Mutating an antibody Fv against a DNA binding protein

Target, a DNA binding protein: MLARLPNVHYGSHMTTKTVGELVSEAIATEDRSEAWVAEQVGMSPSTLRRRIRRGGDFTAPELMRIAHALHIAPVTLLPDEFLSRSA

Starting Fv, with heavy chain (HC) and light chain (LC) each numbered sequentially: VH: EVQLVESGGGLVQPGGSLRLSCAASGFTLSAVAIHWVRQAPGKGLEWVARIVTILGTTRYADSVKGRFTISADTSKNTAYLQMNSLRAEDTAVYYCAKKELGKYARFFDVWGQGTLVTVSS VL: DIQMTQSPSSLSASVGDRVTITCRASQDLDYDGYNSLAWYQQKPGKAPKLLIYWASTLQSGVPSRFSGSGSGTDFTLTISSLQPEDFATYYCQQGYDSPLTFGQGTKVEIK

Structure prediction before any mutation:
């Protein structure tokens, strides 16, 4: 694993995670199923899985709904490169 | 050598309070989730609460919501369970257990030896 | 909540016996291709000890006489040749969704 210094994330401290990976890890870390999250945010489970697999092609409102359903800060769903650009 | 050690159990009257500690060694609390699981005498395992220590997010069983508070002090590598308004049905051995932070790590790989809480007049 | 039902609640067996314990979940435990089911052993006065995760993966240091099988909603813990140290209570646990729940336990006693 090749890592930059990570910002705060769910899951392992990997600096190259996609939005999809971050969403999937947040769901797991918060002890939820993908099916439960899909229901909370108004998606089918298959749509949520597809979005995750495609690197996390969620809209901003979708990410906000996911973060709110999980009771986490939305910034935790953004990759390190979005957060560490000032370095 | 990864280890969890509970302390703070004892005898308390109904309506009383106790604070349990879960001291970790061999790993950093900020890298894991800490769960409390209890076992009433002669009964099975009941999940109580958990904290994802790096984020401070908490979850509670319905039976303890509003009465118990889980927290962590990463400088002491220790998690806590503050138990208020204790009831007789809270009598149990309380275990802390470690769960890795990963989408597939859905199990408790390390457990403490437990601390007994007895709630009795 | 996902209910976990173990069968039997207790059993008596002799050293050397093959022992099978079942665990049924109230819904499918498949999480992204992994069955989110773990097995624990607990001896009197001791903490639970992880035996198996992902339904069939043996935890490091656990004897190979322990095995897990099953998928979806139906799971089995097998002890191929029961040893004196295996007399304990066994619990299954689902990790699919909150709250994380345990089966009621199966007590394995010496005959």

All structures and binding effects described here are predicted by computation, and none has been measured.

1. HC R50L ranks far worse than the starting design. In CDR-H2, R50 forms salt bridges with target E30 and D31 and hydrogen bonds to the E30 backbone. Leucine can do neither, and the variant has no reliably placed complex. Both the lost polar contacts and the arrival of a greasy, branched side chain beside these acids could matter, and this mutation cannot separate them. The starting design remains the incumbent.

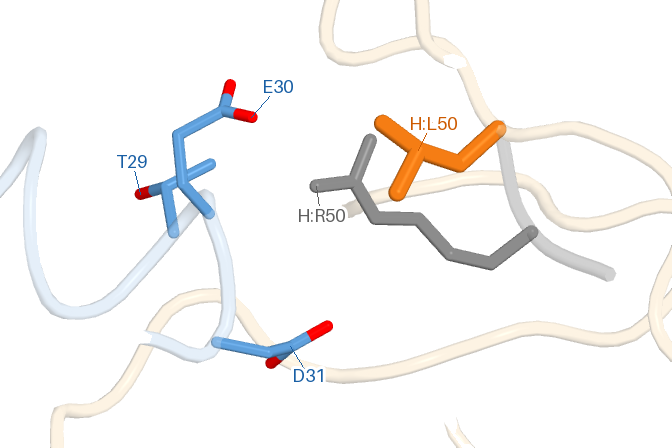
HC R50L beside target T29, E30 and D31, with the old side chain gray, the new one orange and target residues blue. The close-ups each come from a single predicted structure, whose polar contacts are dashed; only those that persist from model to model count as bonds in the text.

2. HC L101M leaves predicted binding essentially unchanged. The CDR-H3 leucine only grazes target T29, whereas the longer, more flexible methionine rests against it. Elsewhere, HC R59 comes close to the like charge of target R32. The fuller contact with T29 brings no net benefit, and the leucine stays.

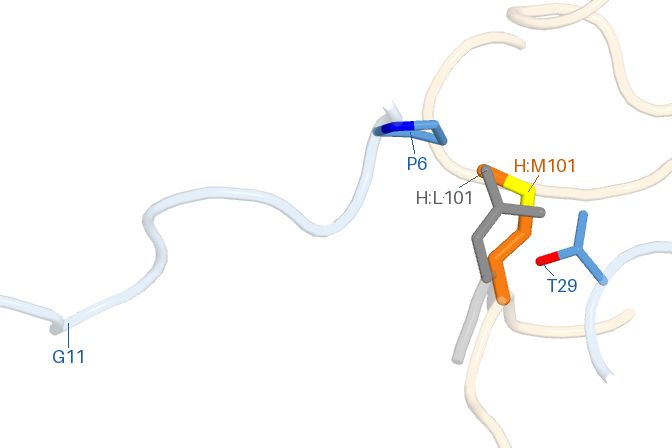
HC L101M with target P6, G11 and T29.

3. LC Y31K + LC S98D underperforms in silico. In the incumbent, LC Y31 of CDR-L1 lies against target E34, while LC S98 of CDR-L3 touches target D31 and R32 and makes a main-chain hydrogen bond with D31. The variant cannot be positioned with confidence. Losing the aromatic ring may hurt, as may placing a carboxylate beside target D31, but the two effects are confounded. Neither mutation is kept.

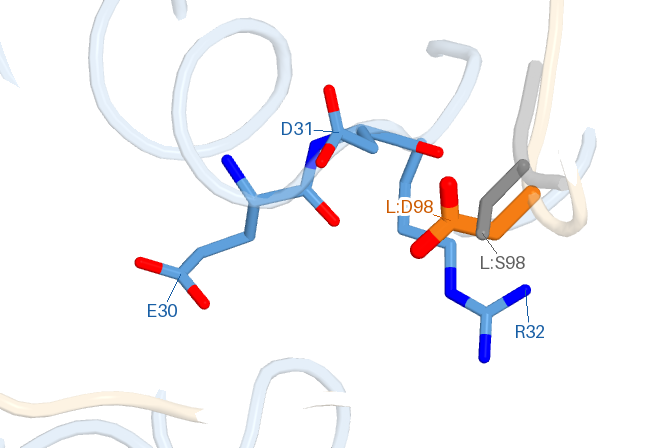
LC S98D with target E30, D31 and R32.

4. HC T57S makes no real difference to the ranking. Threonine at this CDR-H2 position hydrogen bonds to target E30, and serine keeps that bond, which suggests that the methyl group is dispensable. HC R59 again approaches target R32. The incumbent stands.

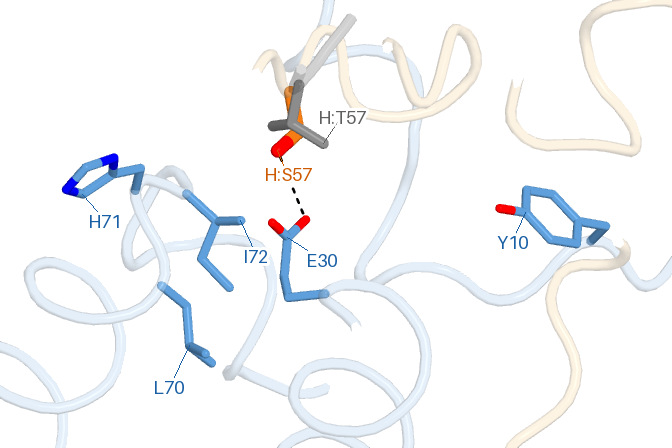
HC T57S with target Y10, E30, L70, H71 and I72.

5. With HC I54T, predicted binding is improved. Neither isoleucine nor the smaller, more polar threonine makes a persistent target contact from this part of CDR-H2. The only new feature is LC D32 lying near target E34, a pairing of like charges that should hardly help. The contacts do not explain the gain, but this variant becomes the incumbent.

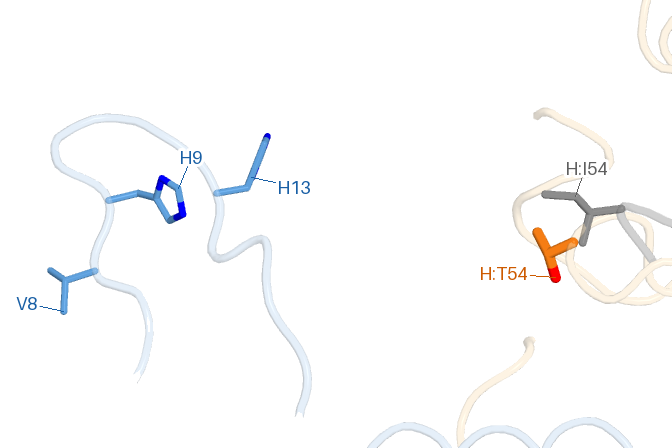
HC I54T with target V8, H9 and H13.

6. LC L100W ranks level with the incumbent. Tryptophan sits against target D31 just as the CDR-L3 leucine does, so there appears to be room for a larger hydrophobic group. Around it, contacts are traded. HC R50 gains contact with target E30 and a salt bridge to D31, while HC L55 leaves T29. HC R59 gives up its bonds to the backbone of target L70 and H71 and comes near R32. The mutation is not carried forward.

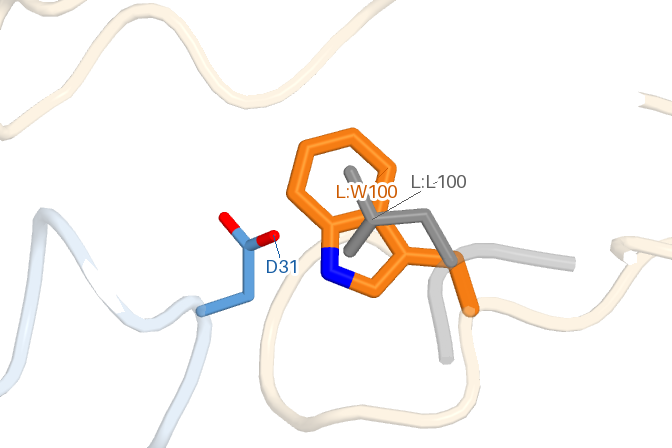
LC L100W with target D31.

7. HC R106K + LC L100W produces a large predicted loss. In the incumbent, R106 of CDR-H3 lies against target D31 and hydrogen bonds to the R32 backbone, with LC L100 also on D31. The variant yields no dependable binding geometry. Since L100W alone is neutral on this same background, suspicion falls on R106K, although the two could interact. Lysine preserves the charge, so the inference is that arginine's reach and flat, hydrogen-bonding guanidinium group matter too. Both mutations are dropped.

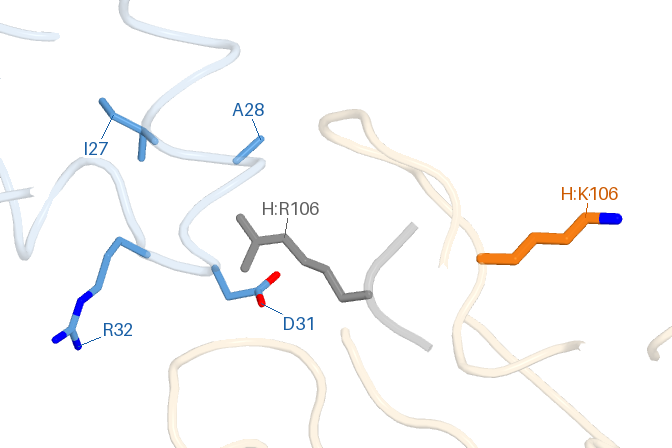
HC R106K, overlaid on the earlier design's pose, with target I27, A28, D31 and R32.

8. HC R106E is strongly disfavored by the calculation. The arginine's contact with target D31 and its bond to the R32 backbone give way to a complex too uncertain to interpret. Glutamate cannot donate a hydrogen bond to a backbone carbonyl, and it would bring negative charge toward D31. This fits the idea that the site needs arginine's particular chemistry, and R106 is retained.

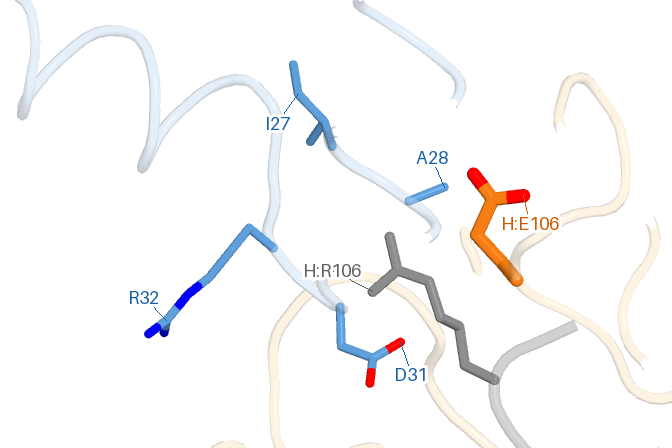
HC R106E with target I27, A28, D31 and R32.

9. HC T54I + LC G95S outperforms the incumbent in silico. Neither position holds a steady target contact before or after, but the pose shifts. HC R50 gains contact with target E30, a bond to its backbone and a salt bridge to D31. HC L55 leaves target T29, and HC R59 releases the L70 and H71 backbone. Because T54I restores the original residue, this variant differs from the start only by G95S, which therefore accounts for its advantage over the start. Serine is less flexible than glycine and may help by restraining CDR-L3, though that is conjecture. This is the new incumbent.

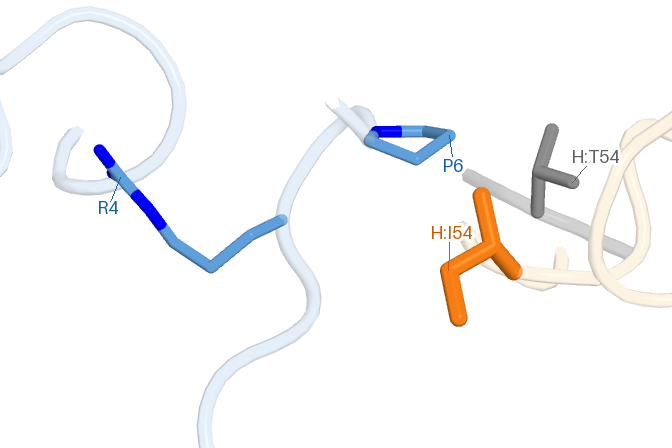
HC T54I with target R4 and P6.

10. HC K99R ranks far worse, conservative as it looks. The CDR-H3 lysine forms a salt bridge with target D31, and arginine keeps it while adding a bond to the T29 backbone. HC R106 also gains contacts with target A28 and D31. However, HC L101 loses its contact with T29, and the main chain of HC G102 and K103 loses its hydrogen bonds to target T29 and E25. The bulkier arginine plausibly pushes this stretch of CDR-H3 off the target helix, costing more than the new contacts repay. K99 stays.

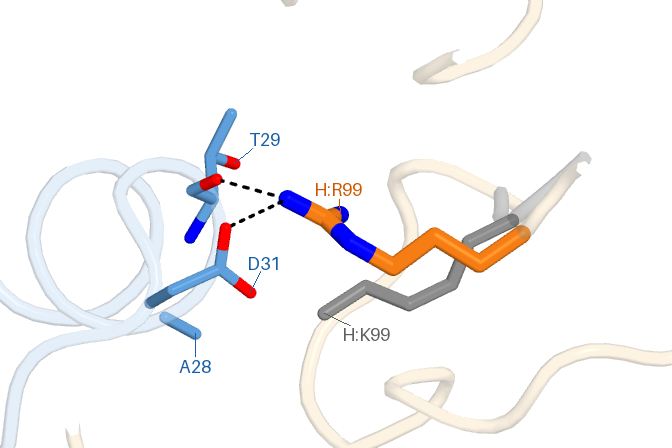
HC K99R with target A28, T29 and D31.

11. For LC L100A, predicted binding is sharply reduced. Leucine only brushes target D31 in this incumbent, and alanine makes no lasting contact. The larger change is in CDR-H3, where HC L101, G102 and K103 lose the same contacts with target T29 and E25 as in the previous variant. Given that tryptophan is tolerated on an earlier background, bulk at LC 100 probably supports the neighboring loops more than it grips the target. The leucine is kept.

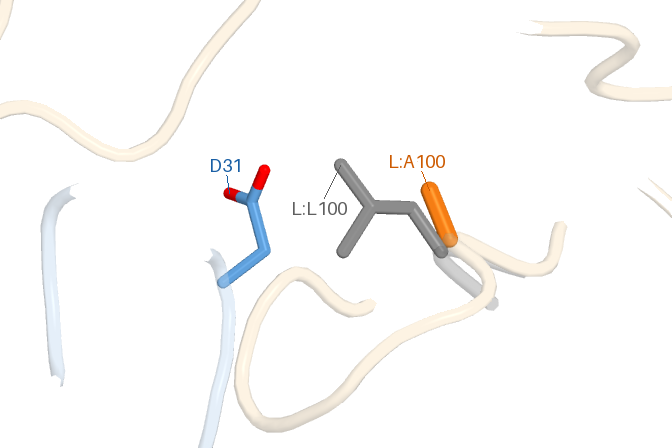
LC L100A with target D31.

12. LC Y34K gives a predicted gain. Neither tyrosine nor lysine at this CDR-L1 position steadily touches the target. Nearby, LC Y31 exchanges its contact with target E34 for a hydrogen bond to the R32 backbone, while the side-on contact of HC K103 with target E25 is lost. A small adjustment of CDR-L1, or added positive charge facing an acidic surface, might be responsible, but the contacts do not settle it. The variant takes over as incumbent.

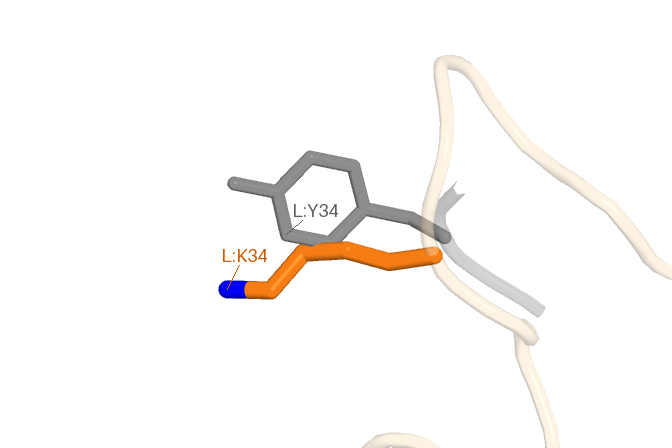
LC Y34K, with no target residue near enough to be drawn.

13. HC R50G leaves the ranking about where it is. Glycine gives up all of the arginine's interactions with target E30 and D31, salt bridges included. Meanwhile HC R106 settles against target A28, LC S98 against R32 and LC L100 against D31, perhaps in compensation. The salt bridges are thus dispensable in this background. The earlier loss with R50L may reflect a poor fit of leucine itself, or a starting design more dependent on the arginine. With no gain, R50 remains.

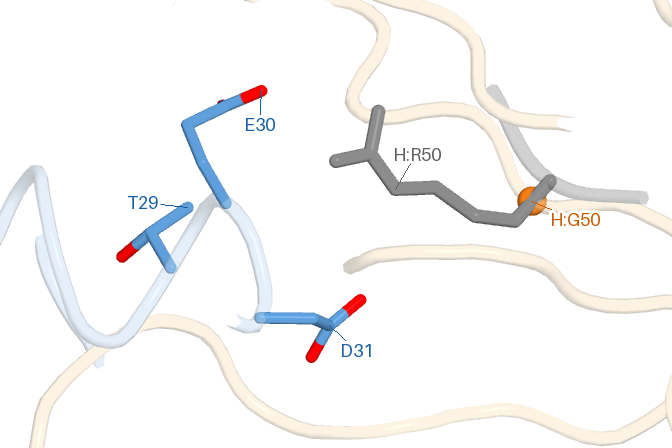
HC R50G with target T29, E30 and D31.

14. HC R106D falls far below the incumbent in silico. The arginine now hydrogen bonds to the backbone of target A28, and with aspartate the model finds no trustworthy placement. A short, acidic side chain is ill suited to reaching or bonding with that carbonyl. Together with the lysine and glutamate variants, this points to a need for a long hydrogen-bond donor of arginine's shape. The incumbent is unchanged.

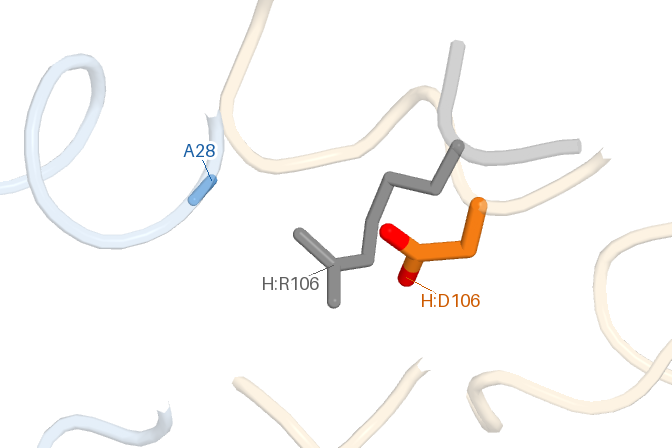
HC R106D, overlaid on the earlier design's pose, with target A28.

15. HC Y104E + LC S98K is heavily disfavored by the calculation. The CDR-H3 tyrosine lightly touches target E25, while glutamate has no steady partner. Lysine at LC 98 keeps the main-chain bond and contact with target D31, but loses the backbone bond to R32 and lies against that like-charged residue. LC D32 also approaches target E34. HC R50 and T57 loosen their hold on target E30, despite new contacts from HC R59 to L70 and LC L100 to D31. Charge repulsion could arise from either mutation, so neither can be singled out, and both are discarded.

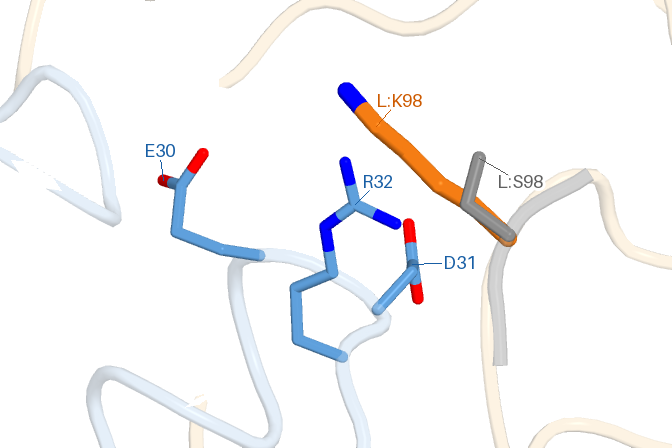
LC S98K with target E30, D31 and R32.

The best design is variant 12, which carries LC G95S + LC Y34K relative to the start. It ranks far better than the starting Fv, and its predicted interface is moderately confident.

Final sequence: VH: EVQLVESGGGLVQPGGSLRLSCAASGFTLSAVAIHWVRQAPGKGLEWVARIVTILGTTRYADSVKGRFTISADTSKNTAYLQMNSLRAEDTAVYYCAKKELGKYARFFDVWGQGTLVTVSS VL: DIQMTQSPSSLSASVGDRVTITCRASQDLDYDGKNSLAWYQQKPGKAPKLLIYWASTLQSGVPSRFSGSGSGTDFTLTISSLQPEDFATYYCQQSYDSPLTFGQGTKVEIK

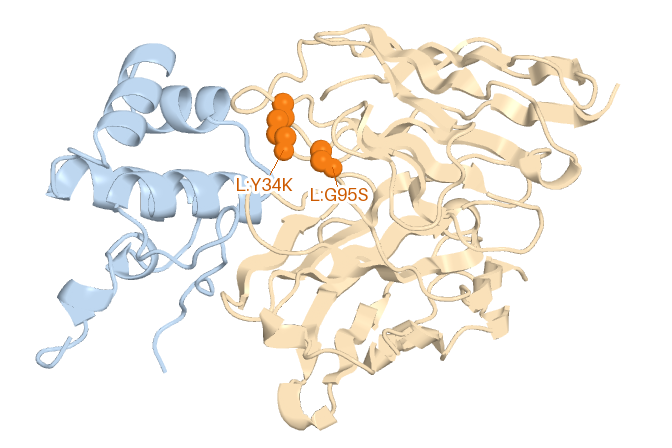
The whole final complex, with the target pale blue, the binder pale orange and side chains that differ from the start as orange spheres.

The predictions favor a binder that grips the target from E25 to S33, where a helix ends and turns into a loop. CDR-H3 appears to carry much of the interface. It does best with lysine at HC 99 for target D31, arginine at HC 106 for the target backbone, and leucine or methionine at HC 101 against T29, with the main chain of HC G102 and K103 bonded to the helix. Target E30 takes a hydroxyl from HC 57, either threonine or serine. HC R50 pairs with E30 and D31, although glycine serves about as well in the final background.

On the light chain, the calculation favors a large hydrophobic residue at LC 100. LC Y31, Y96, D97 and S98 cover target D31 to S33 in the final model, with salt bridges from LC D97 to target R32 and LC D32 to target R49, though none of these residues is tested alone. The retained gains come from serine at LC 95 and lysine at LC 34, both without steady target contact.

The predictions argue against replacing HC R106, enlarging HC K99, shrinking LC L100 or putting leucine at HC 50. Charged residues at LC 98, next to both target D31 and R32, also deserve caution, though that evidence comes only from paired mutations.